Mutating a minibinder against Cas2

The target is the CRISPR-associated endoribonuclease Cas2 2, from a protein family that helps microbes acquire CRISPR spacers. Its binding site here is one face of a helix and the loop that follows.

Target sequence: MVRLVITYDIRKDKIRNKLFRLLERYGAWKQYSVFELEINPVHKVELFHSIADLIEDTDRVRIYDLCERCQGKITELGEVSPDKMQVVI

Starting binder, 89 residues: NEEEEIAEGKRLLKEAMELLLKTGDLDKAVIRFGRESKKKGLSRKVKRIFADYFIVLAVASEEEYDELLDVARNKGIDAFMKLAEKIAQ

The target's helix presents the nonpolar P41, V42, V45, F48 and A52 alongside K44, E46, H49 and D53, and its loop adds I55, E56 and D57. The binder meets this surface with its second and third helices. All structures and binding effects described here are computed, and none is measured. Each candidate is compared with the parent, the best design up to that point, and mutations always refer to the binder.

Candidate 1 carries E5Q, in the first helix, where E5 has no lasting contact with the target. The calculation is indifferent, and the parent stays. Q5 is equally uninvolved, so removing this charge seems to matter little.

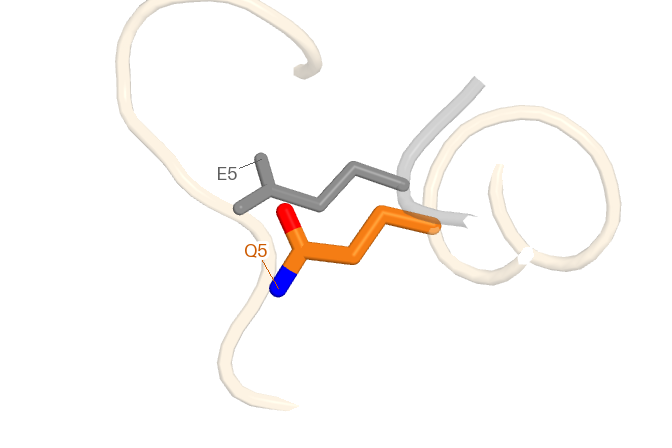
E5Q, with no target residue close enough to draw; close-ups show the old side chain in gray, the new in orange and target residues in blue. The close-ups each come from a single predicted structure, whose polar contacts are dashed; some don't hold up in repeat predictions, and the text doesn't count them.

Candidate 2 carries I55K, in the third helix, where the isoleucine rests against target V42 and V45. It outperforms in silico and becomes the parent. K55 keeps that packing and also lies along target E46, forming a salt bridge with it. Binder R48 gives up its own bridge to E46, while binder A51 gains contact with target H49. Lysine probably suits this spot because its carbon chain covers the valines while its amine reaches the neighboring acid.

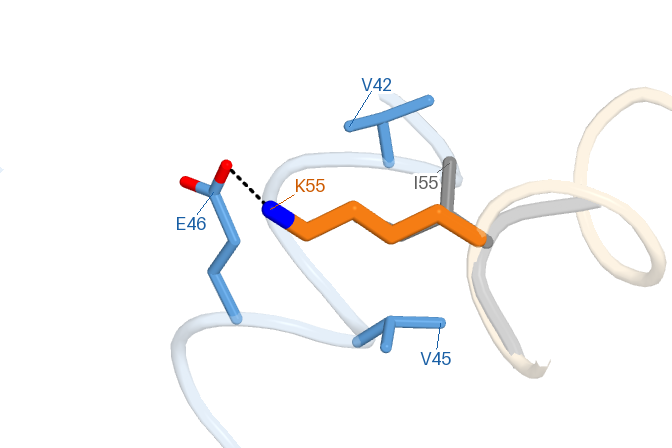
I55K with target V42, V45 and E46.

Candidate 3 combines R35N, A51Y and V59L. R35, in the second helix, lies against target A52 and I55, hydrogen-bonds to their backbone and pairs with target D57. In the third helix, A51 touches target H49 and V59 grazes target V42. The set is strongly disfavored by the calculation and is dropped. Y51 keeps contact with H49 and hydrogen-bonds to target D53, and L59 settles against V42, but N35 only brushes A52 and binder K55 loses target V45. Binder D27 also ends up near the like-charged target D65. These costs may outweigh the additions, though no single mutation can be blamed.

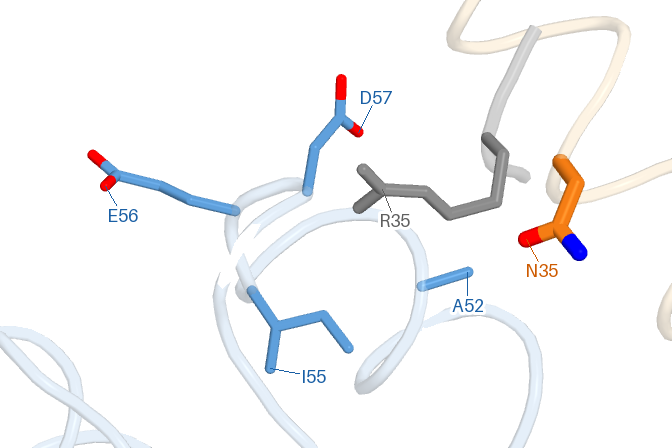
R35N with target A52, I55, E56 and D57.

Candidate 4 combines D27L, V30Y and F54I. In the second helix, D27 pairs with target K44 and touches F48, and V30 nestles among target V45, F48 and H49. F54, in the third, skims V45. By the model, this candidate is far less likely to bind, and no reliable placement emerges. Leucine cannot form the salt bridge, and tyrosine may be too large for valine's niche.

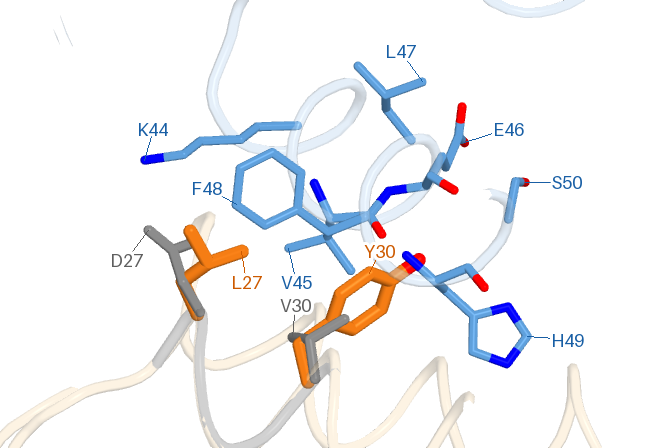
V30Y and D27L overlaid on the parent's pose, with target K44, V45, F48, H49 and their neighbors.

Candidate 5 combines G34M, K38V and K55N. In the second helix, G34 lies lightly against target H49, A52 and D53, and K38 touches D53 and hydrogen-bonds to its backbone. K55 spans target V42, V45 and E46. The predicted effect is strongly negative, with no dependable pose to inspect. Plausibly, methionine crowds a close approach while the removal of both lysines reduces attraction to the target's acids.

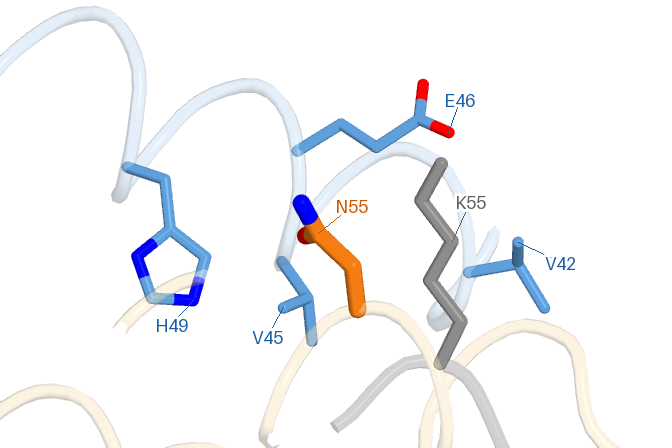
K55N with target V42, V45, E46 and H49.

Candidate 6 carries N1S, at the binder's N-terminus, which does not engage the target. Predicted binding is essentially unchanged, and the parent stays. S1 likewise finds no partner.

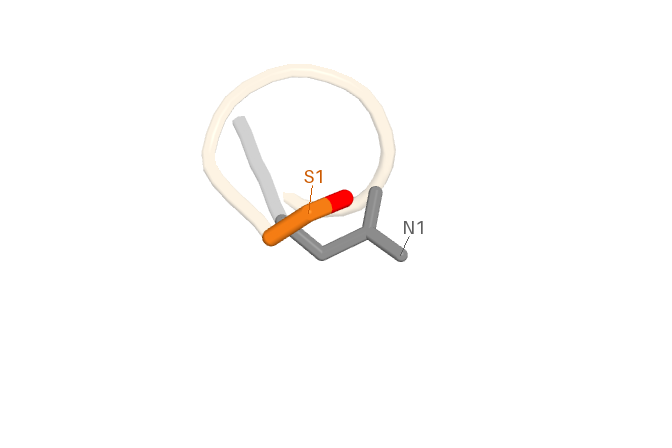
N1S, with no target residue close enough to draw.

Candidate 7 combines F54L, K55R and A58V along the third helix. F54 skims target V45, K55 covers V42 and V45 and pairs with E46, and A58 sits against target P41. The candidate underperforms badly in silico and cannot be placed with confidence. Arginine keeps the charge, so the trouble may be shape, from its broad tip, the larger residue facing P41 or the change at position 54.

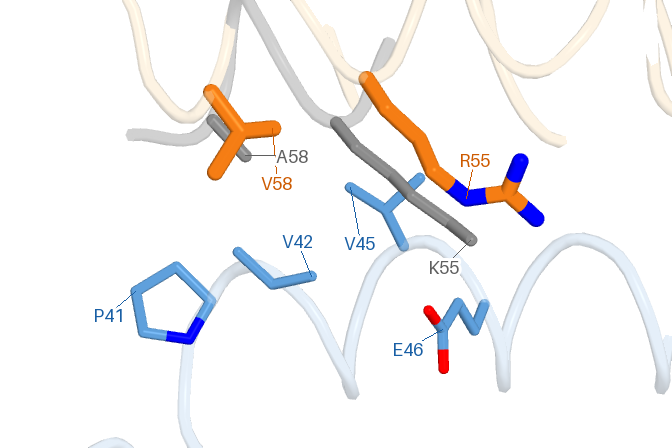
K55R and A58V with target P41, V42, V45 and E46.

Candidate 8 combines D27E, K55R and A58Q, replacing the binder's partners for target K44, E46 and P41, respectively. The set is predicted to weaken binding sharply, and its pose is uncertain. Every charge is preserved but each side chain grows, suggesting that fit matters too. As in candidate 7, K55R comes with a larger residue at position 58, so their effects cannot be separated.

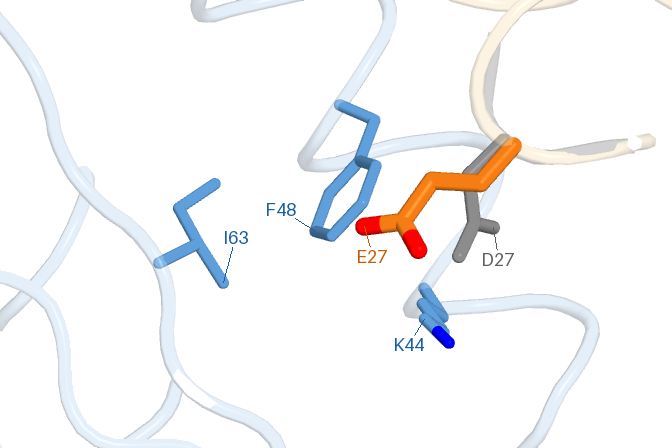
D27E overlaid on the parent's pose, with target K44, F48 and I63.

Candidate 9 carries G34A, at the glycine that grazes target H49, A52 and D53. It is disfavored by the calculation and is not kept. A34 presses against H49 and binder K38 gains a hydrogen bond to the backbone of target I55, but binder A51 loses H49. Alanine usually stabilizes a helix better than glycine, yet here even a methyl group may disturb how closely the helices meet.

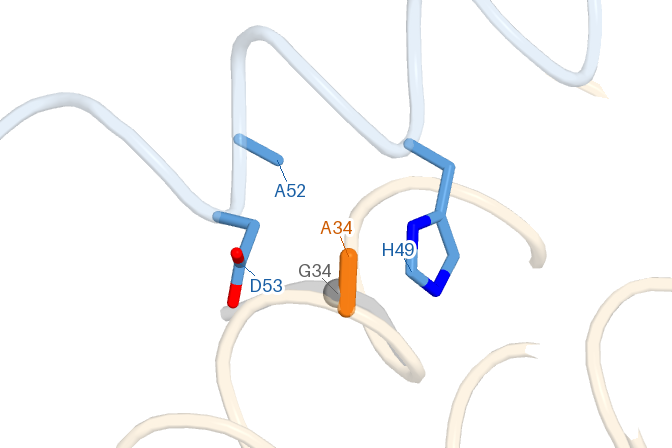
G34A with target H49, A52 and D53.

Candidate 10 combines A51V, D52N and K82R. A51 touches target H49, while D52 beside it and K82 in the fifth helix make no regular contact with the target. The predicted effect is positive, and all three mutations pass into the new parent. V51 lies against H49, as does binder K47, while N52 and R82 stay out of contact. Valine may fill the space by the histidine better, and losing an acid may help near an acidic site, but neither idea is tested alone.

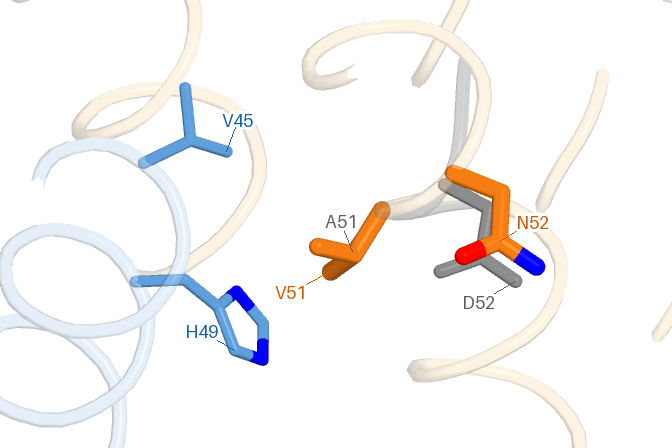
A51V and D52N with target V45 and H49.

Candidate 11 combines I31A, G34A and K38A in the second helix. I31 leans on target F48, G34 grazes H49, A52 and D53, and K38 holds the backbone of D53. By the model, it is less likely to bind, and the parent stays. The alanines touch F48, H49 and A52, respectively, but the hydrogen bond from position 38 is gone. Binder V30 loses H49, R35 loses A52, and D27 sits near target D65. The helix seems to settle less favorably, consistent with G34A alone, though the other mutations may contribute.

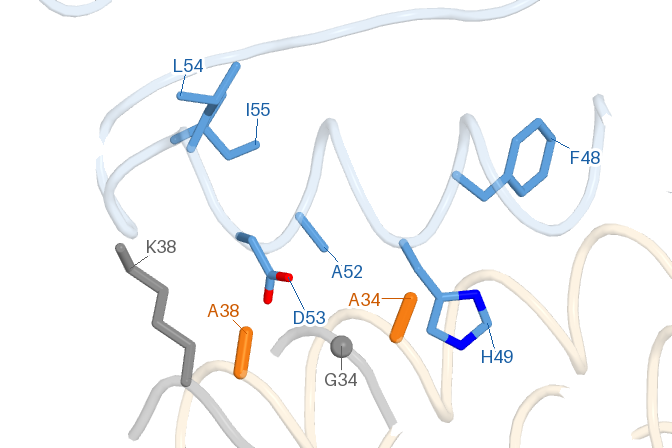
K38A and G34A with target F48, H49, A52, D53, L54 and I55.

Candidate 12 combines R35L, K38I and K55Y. R35 reaches the target's loop and D57, K38 meets target D53, and K55 pairs with target E46. The calculation disfavors it heavily and yields no trustworthy pose. Each mutation removes a positive charge facing an acid, which greasy or aromatic side chains probably cannot make up for.

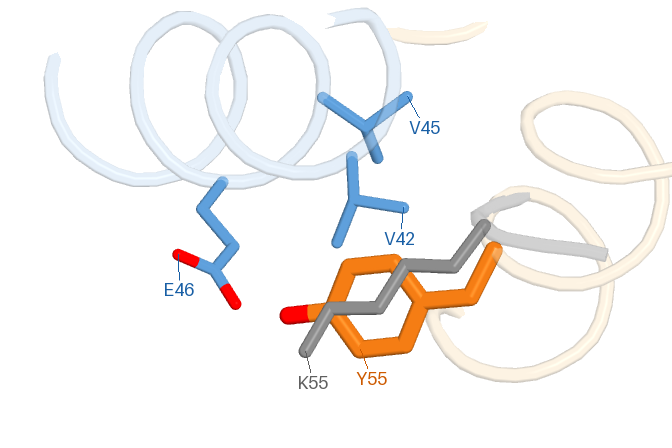
K55Y with target V42, V45 and E46.

Candidate 13 repeats N1S on the current parent, whose N1 is also free of target contacts. The calculation is again neutral, and the mutation is not kept. S1 remains outside the interface.

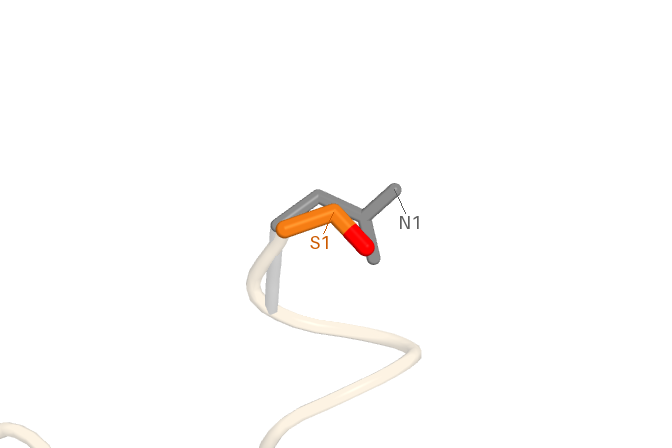
N1S, with no target residue near enough to show.

Candidate 14 combines F33W, R35E and F54L. F33, in the second helix, brushes target H49, R35 engages target A52, I55 and D57, and F54 skims target V45. It underperforms in silico and is dropped. W33 lies against H49 and hydrogen-bonds to it, L54 still only skims V45, and binder K47 and V59 gain packing with target D53 and V42. E35, however, retains just a faint contact with A52. Reversing the charge near D57 is a likely cost, although it is not isolated here.

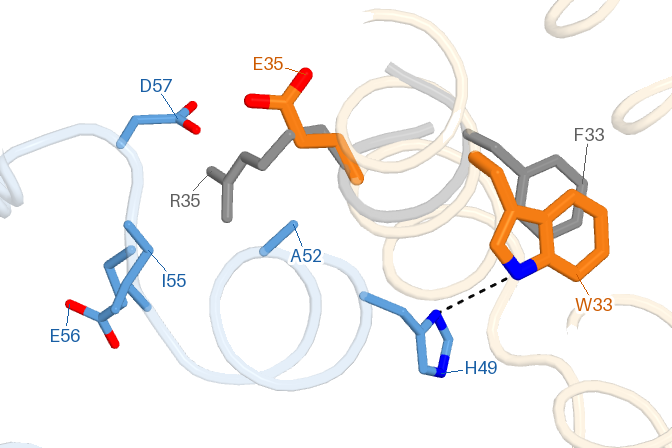
R35E and F33W with target H49, A52, I55, E56 and D57.

Candidate 15 carries K47W, in the third helix, where the lysine lies against target H49 and forms a salt bridge with D53. The mutation is predicted to weaken binding greatly. W47 still touches H49, but the bridge is lost. This points to the charge pair as important, though tryptophan's bulk could also hurt.

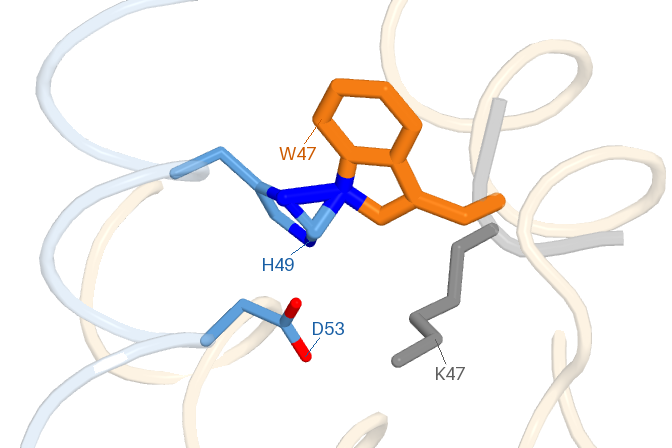
K47W with target H49 and D53.

Candidate 16 carries K38R, at the lysine that touches target D53 and hydrogen-bonds to its backbone. It performs about as well as the parent in silico and does not replace it. R38 keeps both interactions. Binder I31 and K47 gain packing with target A52 and D53, while R35 loses its backbone hydrogen bonds and its contact with target I55. Either long, basic residue appears to serve.

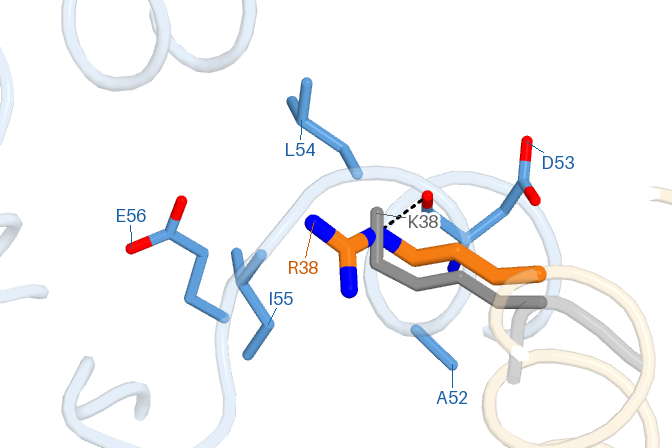
K38R with target A52, D53, L54, I55 and E56.

Candidate 17 combines V30F, R35K and K38Y. V30 sits among target V45, F48 and H49, R35 holds the target's loop, and K38 meets target D53. The predicted effect is severely negative, and the binder finds no well-defined position. As in candidate 4, an aromatic ring at position 30 may not fit, but the other mutations cloud that reading.

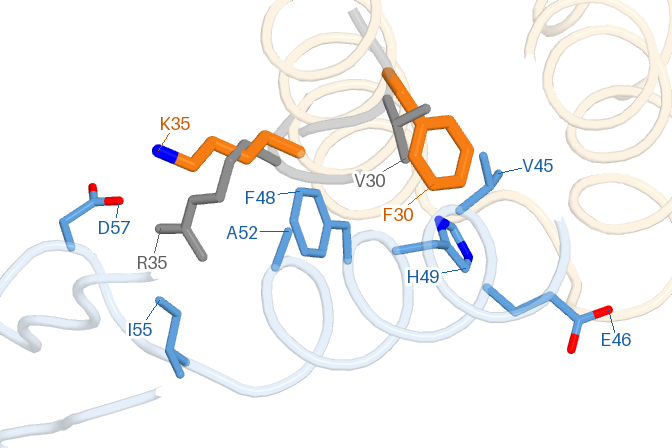
V30F and R35K with target V45, E46, F48, H49, A52, I55 and D57.

Candidate 18 carries R35K alone, replacing the arginine that bonds to the backbone of target A52 and I55 and pairs with D57. Predicted binding holds about level, and the parent stays. K35 only brushes A52 and D57, so the arginine's close contacts appear dispensable, and a positive charge nearby may be enough. This also shifts suspicion in candidate 17 toward V30F and K38Y.

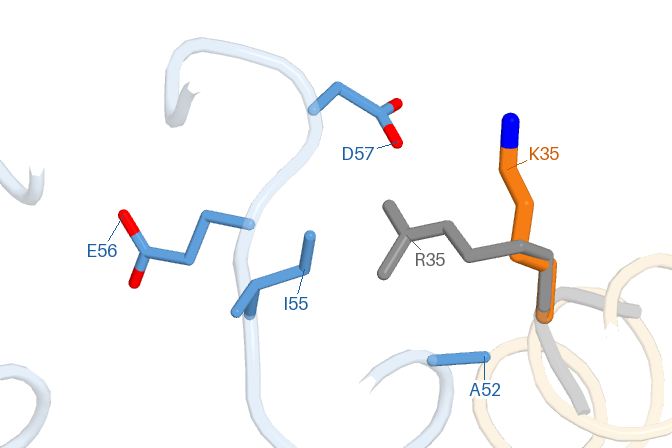
R35K with target A52, I55, E56 and D57.

Candidate 19 carries R44A, at a third-helix arginine with no persistent target contact. The calculation shows no real preference, and the parent stays. A44 does not reach the target either.

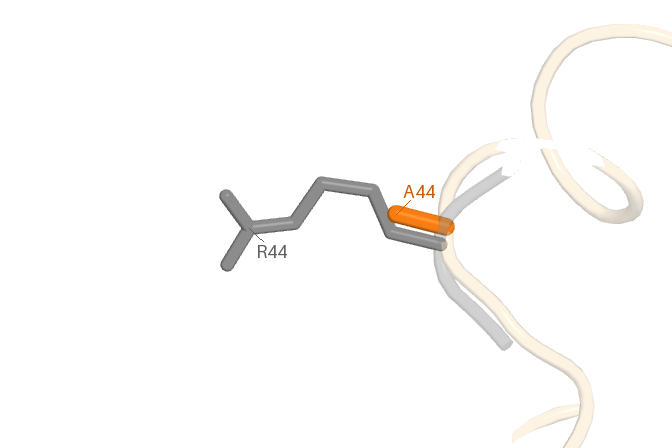
R44A, with no target residue close enough to draw.

The best design overall is candidate 10, carrying I55K, A51V, D52N and K82R. By the model, it is far more likely to bind than the starting binder, and its interface is predicted with confidence.

Final sequence: NEEEEIAEGKRLLKEAMELLLKTGDLDKAVIRFGRESKKKGLSRKVKRIFVNYFKVLAVASEEEYDELLDVARNKGIDAFMRLAEKIAQ

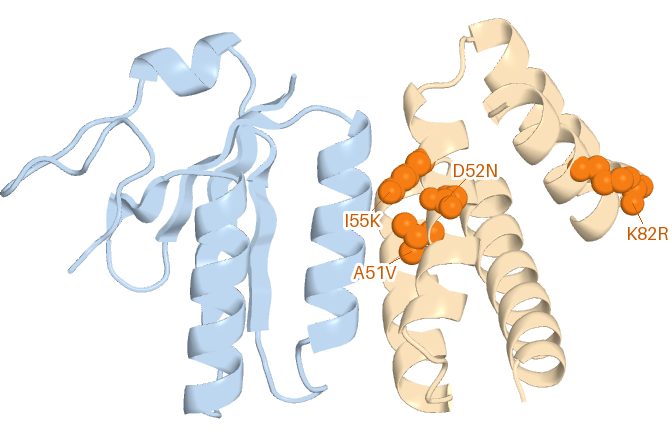
The final complex, with the target in pale blue, the binder in pale orange and side chains that differ from the start as orange spheres.

The predictions favor a binder that covers the target's nonpolar stripe with compact side chains and meets the surrounding acids with long, basic ones. In the best design, binder V30 and I31 cover target F48, with V30 also reaching V45 and H49. Binder V51 lies against H49, A58 faces target P41, and D27 pairs with target K44. The clearest single-mutation evidence supports binder K55, spanning the target's valines and E46, K47 opposite target D53, and glycine at position 34. Binder positions 35 and 38 each accept lysine or arginine when changed singly, while the mutations at 1, 5 and 44 make no appreciable difference.

The predictions argue against adding a side chain at binder position 34 or trading K47 for a bulky aromatic. Less certainly, because the evidence comes from combined mutations, they disfavor rings at 30, larger residues at 58, replacing D27 or K55, and removing the positive charge at 35 or 38. Several disfavored candidates gain new contacts, so close fit and matching charge appear to count for more than added contact alone.